Designing a minibinder for molybdopterin-guanine dinucleotide biosynthesis protein B

The target is molybdopterin-guanine dinucleotide biosynthesis protein B from the Terrabacteria group: MIPVVCIVGESGVGKTTFLEKLIAELKRRGYRVGTIKHNVHGFQLDKPGKDSWRHARAGSDVVVISSPGKLALIERLERELTLDEVAARITGVDLILAEGYKRSDKPKIEVFRREGGNELLSTPDKLIALVTNQPLDLDVPQFDPNDAAGVASLLEAHFLHGSDGR

The starting binder is: MPFRPGDFTLTAKAIDTDDAGREVQLVAVLRFDPDAELLESTFAISDGPPSALDGLGKDFAASSRDEAFDRMIDLAEEMFDVADALLQ

A model of the two together, with the target as the first chain:
């Protein structure tokens, strides 16, 4: 099973910027790194005329588009996929970094800024590292936002072992 | 089988024809309401920065099952173009 680690943090704390630095460092070390991003489109059920889809045409559960060097696939799902199931559909990677998923059961690296009275999003048992410019009184490894190399070393030690693992 | 509102997964893969085994893959999971409106999307990429995923599906708009399916085909092609650009 490919390791999945979630990068969490409040909006505006520099989460995405840090994640990109971390990915670049891991790739420099020779690792293949996948990423997962979840988007909420923000629409409520407040639009009239919603009944127009009720008699949608019958269709295939699967559509495949294939040519040399290209494959595209559309599949209907019977249920919502878990984070693990989404990650399992990505192949050829050593590690997956998921942006967000603060309520998942996966290990978390939290990017934190004390400015504005923010509280940590992660529970202590899921937090494996804190990235912050103002260290907290917590018993977890803490790294400066500029220290993507330190975080990469932590991930390497816990999940990657410096070679194709066992 | 009828198309019903629910979740779909899209997979797009670009494979380097000159370097067997080198590939970039994107996966999307899309959740729809009964009216074919896109509620949520999750994108994953096998080798690339999260910024490569920015804007995917931003123009997704559909008011029927047939239209939503056509837009999913369009999105799968867009995902392939991202994968192919990163493979180069």

Every structure and outcome here is a computer prediction, not a laboratory measurement.

What's the verdict on R65K with E77P, both in the binder's helix? Unfavorable: predicted binding is weaker. Binder Arg65 sits near the target's like-charged Arg57, and Glu77 forms a salt bridge with target Lys70. The variant has no reliable pose. Lysine keeps the positive charge, while proline removes the bridging acid and may kink the helix, but the swaps aren't tested separately.

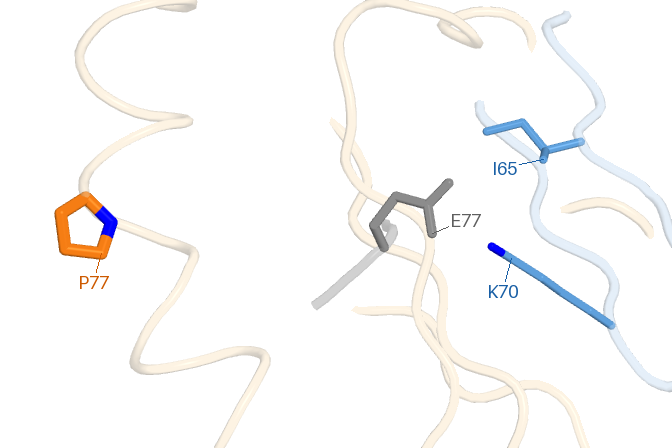
E77P on the earlier pose near target Ile65 and Lys70, with the old side chain gray, the new one orange and target residues blue. The close-ups each come from a single predicted structure, whose polar contacts are dashed; the description keeps to bonds found in a majority of the models.

Does D70E make a stronger binder, a weaker one, or neither? Neither: predicted binding is about the same. This binder helix position makes no steady target contact with either acid, which probably explains the tolerance. The starting design stays.

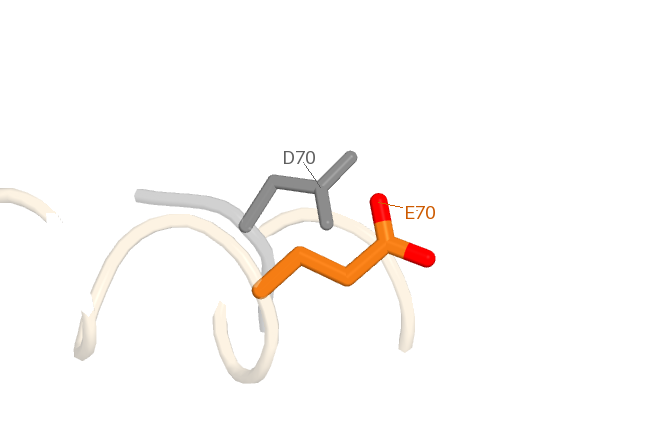
D70E, with no target residue close enough to draw.

Is the A76G variant better, worse or tied? Far worse in predicted binding. Binder Ala76 only grazes target Ala72, yet with glycine no dependable pose emerges. That small contact hardly explains it; glycine may destabilize the binder's helix.

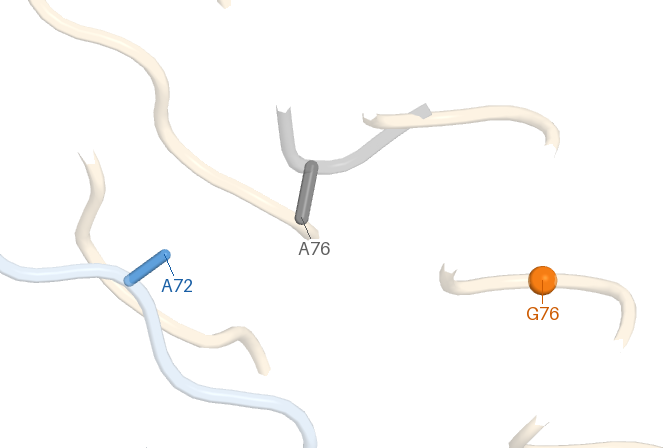
A76G on the earlier pose, beside target Ala72.

What do R65E and A85E do to the interaction? They are predicted to tighten it. In the binder's helix, Arg65 sat near target Arg57, whereas Glu65 forms a salt bridge with target Arg76. Position 85 has no steady contact before or after. Trading repulsion for attraction is the likely explanation, though neither swap is tested alone. Both carry forward in the best design so far.

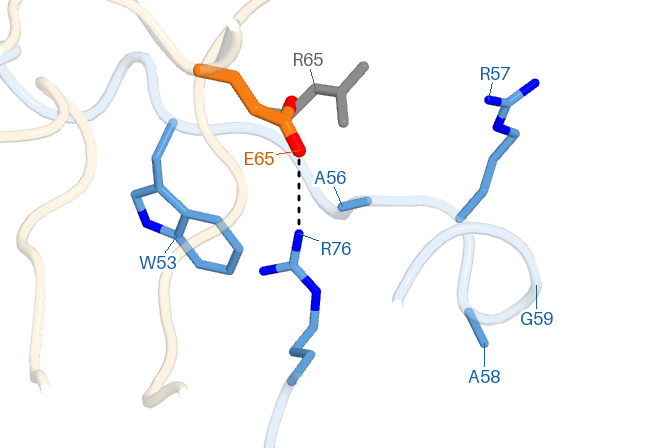
R65E among target Trp53, Ala56, Arg57, Ala58, Gly59 and Arg76.

What's the verdict on A14K with R31K? Very unfavorable: predicted binding is much weaker. Binder Ala14, in the first strand, just brushes target Gly69, and Arg31, in the second, has no steady contact. The variant finds no reliable pose. A long lysine at 14 might crowd its surroundings, but the contacts don't settle the cause.

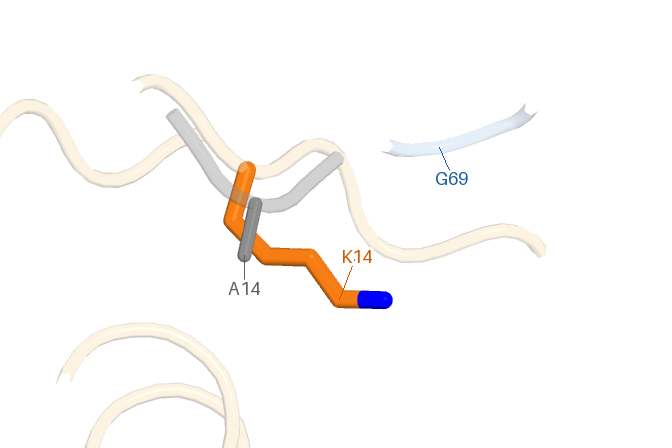
A14K on the earlier pose, beside target Gly69.

Where does S46Y belong: stronger, weaker or unchanged? Much weaker, by prediction. Binder Ser46, in a loop just past the third strand, lies lightly against target Val33, Gly34, Ile90, Thr91 and Val93. With tyrosine, no convincing complex forms, suggesting that this nook is too tight for a ring.

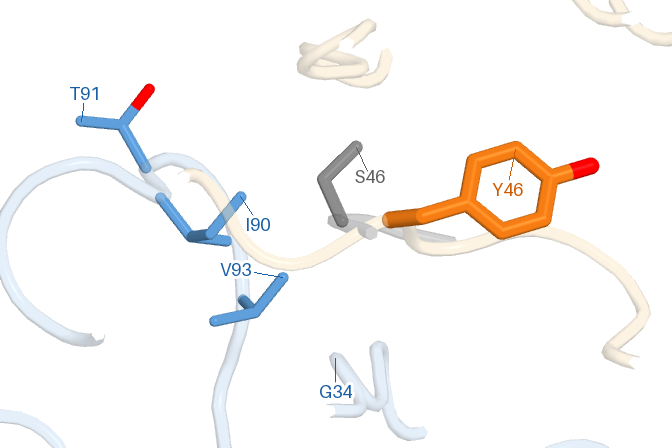
S46Y on the earlier pose, near target Gly34, Ile90, Thr91 and Val93.

Is R4E with T11L better, worse or a tie? A tie in predicted binding. The binder's loop residue Arg4 rests against target Arg57 and Arg76 and forms a salt bridge with Asp61; Glu4 holds no steady contact. Losing attraction and repulsion together may even out. Binder Leu11 keeps threonine's hydrogen bonding to target Leu73, which runs backbone to backbone. Neither swap is kept.

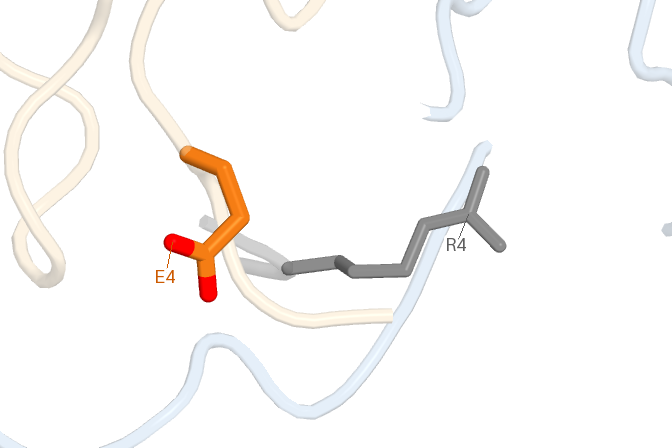
R4E with the old binder laid onto the new pose, and no target residue close enough to draw.

How do V27P and L39G affect the interaction? They are predicted to loosen it greatly. Binder Val27, in the second strand, packs against target Arg89 and Ile90, while Leu39, in the third, pairs its backbone with target His41. The variant has no trustworthy pose. Proline lacks a backbone hydrogen to donate and glycine is very flexible, so either could disrupt the sheet.

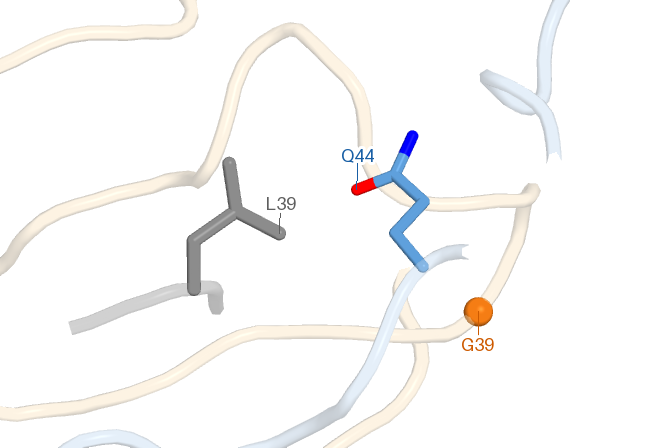
L39G on the earlier pose, near target Gln44.

What's the verdict on Q25Y with K58Q? Strongly unfavorable for predicted binding. Binder Gln25, in the second strand, hydrogen-bonds to the backbones of target Arg89 and Thr91 and touches Ile90; the binder's loop residue Lys58 has no steady partner. No reliable pose remains. Tyrosine's bulk is the likelier culprit, though the pairing leaves that open.

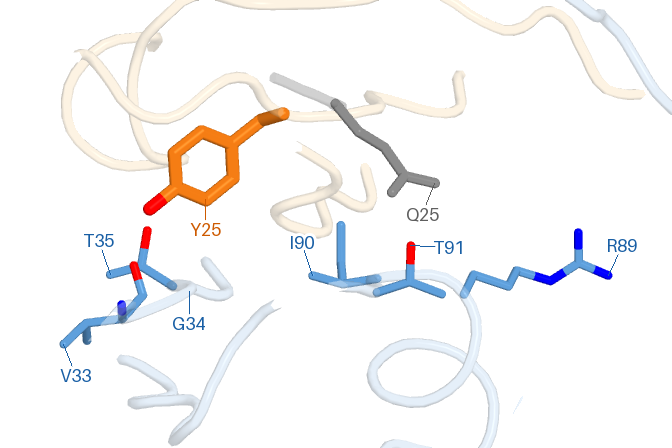
Q25Y on the earlier pose, near target Val33, Gly34, Thr35, Arg89, Ile90 and Thr91.

Do F3D and R4D make a stronger binder, a weaker one, or neither? A predicted stronger binder. In the binder's opening loop, Phe3 had no steady contact, and Arg4 lay against target Arg57 and Arg76 while bridging to Asp61. Neither aspartate makes a steady contact. Elsewhere, binder Thr9 gains a hydrogen bond to target Arg89, while Gln25 loses its own. Extra negative charge may suit the target's arginines, but the variant containing R4E only tied, so removing Arg4 is an incomplete explanation. This becomes the best design so far.

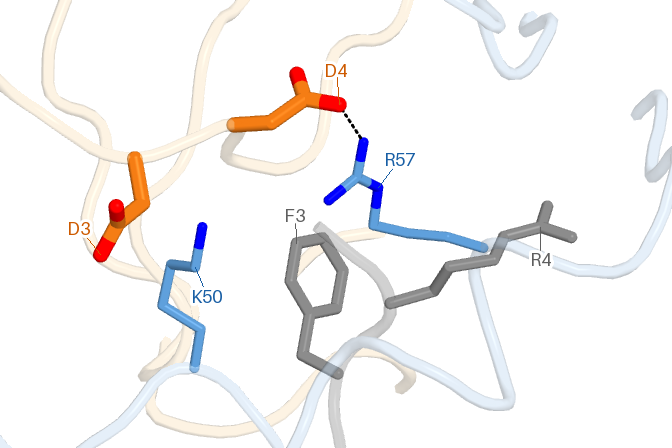
F3D and R4D with the old binder laid onto the new pose, near target Lys50 and Arg57.

Is Q25N with F43G better, worse or tied? Far worse in predicted binding. Binder Asn25 keeps glutamine's hydrogen bond to the backbone of target Thr91 but loses the one to its side chain. Gly43, in the binder's third strand, still pairs with target Lys37. However, the pose shifts, and binder Glu40 and Ser41 lose contacts with target His38 and Asn39. Replacing phenylalanine with glycine may undermine the strand, though Asn25 could contribute.

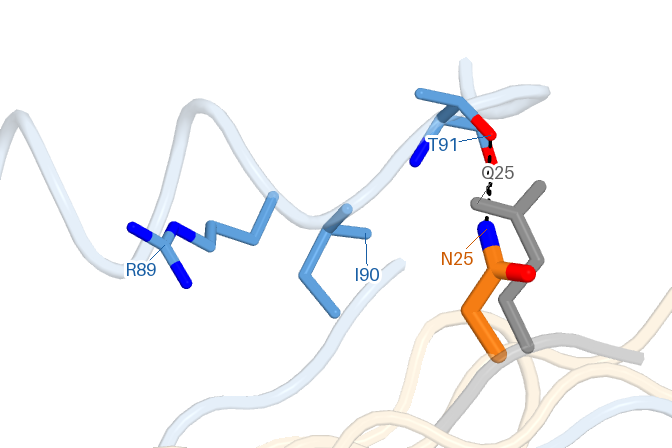
Q25N near target Arg89, Ile90 and Thr91.

What does Q25D do to the interaction? Nothing notable: it is predicted to hold. Binder Asp25 reproduces glutamine's hydrogen bonds to target Thr91. A shorter side chain can evidently serve here, which points toward F43G in the previous variant without proving it. Gln25 stays.

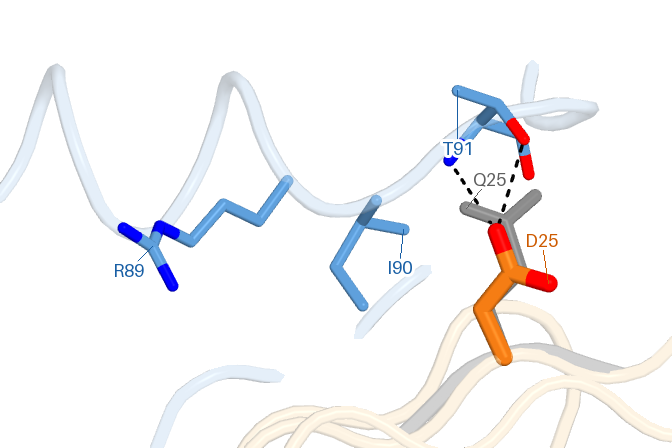
Q25D near target Arg89, Ile90 and Thr91.

What's the verdict on E23D? Unfavorable: weaker predicted binding. Binder Glu23, in the second strand, skims target Arg32, and Asp23 gains a backbone hydrogen bond with it. But binder Thr9 loses its hydrogen bond to target Arg89, and Ser41 loses those to target His38 and Asn39. These distant losses may outweigh the gains, though why they occur is unclear.

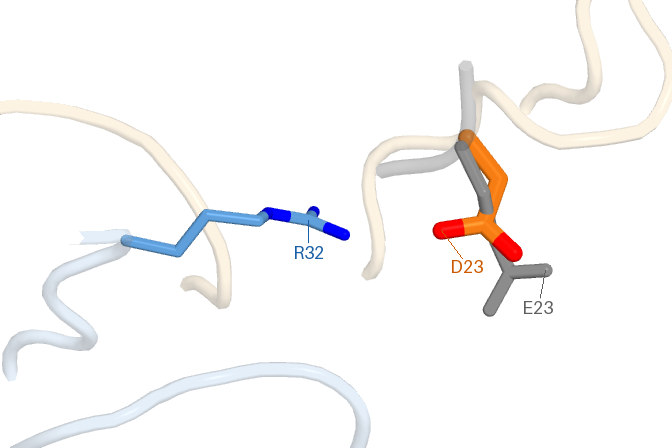
E23D beside target Arg32.

Where does D16V belong: stronger, weaker or unchanged? Much stronger, by prediction. Binder Asp16, in the first strand, has no steady contact, whereas Val16 packs against target Lys70. The pose shifts and the strand pairing slides by two residues: binder Thr9 now pairs with target Leu77 instead of Glu75, and Thr11 with Glu75 instead of Leu73. Valine favors strands and can lie along lysine's hydrocarbon stem, which plausibly stabilizes this alignment. It joins the best design so far.

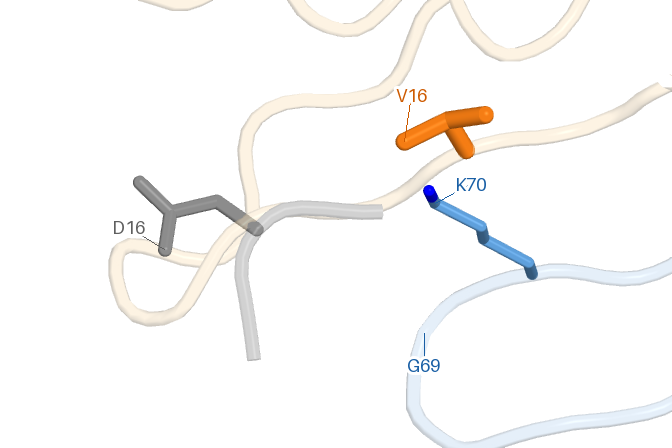
D16V with the old binder laid onto the new pose, near target Gly69 and Lys70.

Is A36V with I73E better, worse or a tie? A predicted tie. Binder loop position 36 makes no steady contact either way. In the binder's helix, Ile73 packs against target Ile74, and Glu73 keeps that contact while also touching Ile65. Glutamate's carbon stem may stand in for isoleucine. Neither swap is kept.

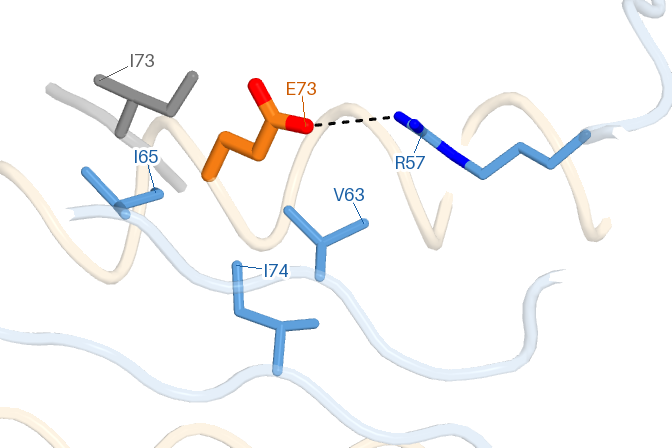
I73E near target Arg57, Val63, Ile65 and Ile74.

The best design overall carries F3D, R4D, D16V, R65E and A85E, and is predicted to bind far better than the start, with a confidently modelled interface: MPDDPGDFTLTAKAIVTDDAGREVQLVAVLRFDPDAELLESTFAISDGPPSALDGLGKDFAASSEDEAFDRMIDLAEEMFDVADELLQ

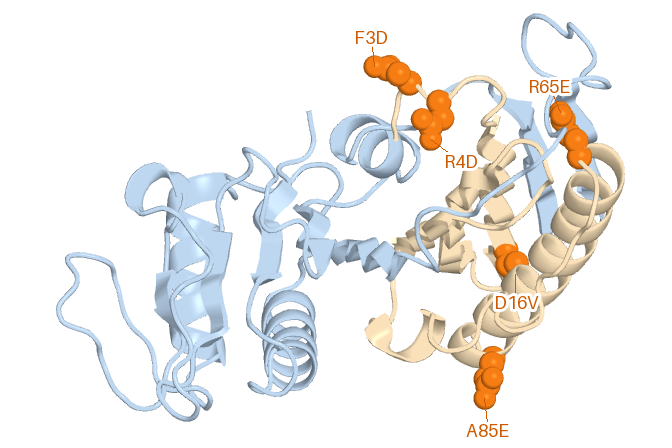
The final complex, target pale blue and binder pale orange, with side chains that differ from the start as orange spheres.

The predictions favor a binder that pairs backbones with two target stretches: binder positions 9 to 17 along target Gly69 to Leu77, and 39 to 45 along target Thr35 to His41. These need strand-friendly side chains, notably valine at 16 against target Lys70. Nonpolar packing adds to this, with binder Val27 and Ala44 against target Ile90, and Phe69, Met72 and Phe80 over the surface around target Val63, Ile65, Ala72 and Ile74.

The favored polar choices are an acid at binder position 65 facing target Arg54 and Arg76, glutamine or aspartate at 25 for target Thr91, and a small residue at 46. Aspartates at 3 and 4 help as a pair, without steady contacts. The predictions argue against tyrosine at 46, shortening Glu23 and glycine at 76. More tentatively, since these swaps came in pairs, they also discourage a ring at 25 and glycine or proline elsewhere in the binder's strands and helix.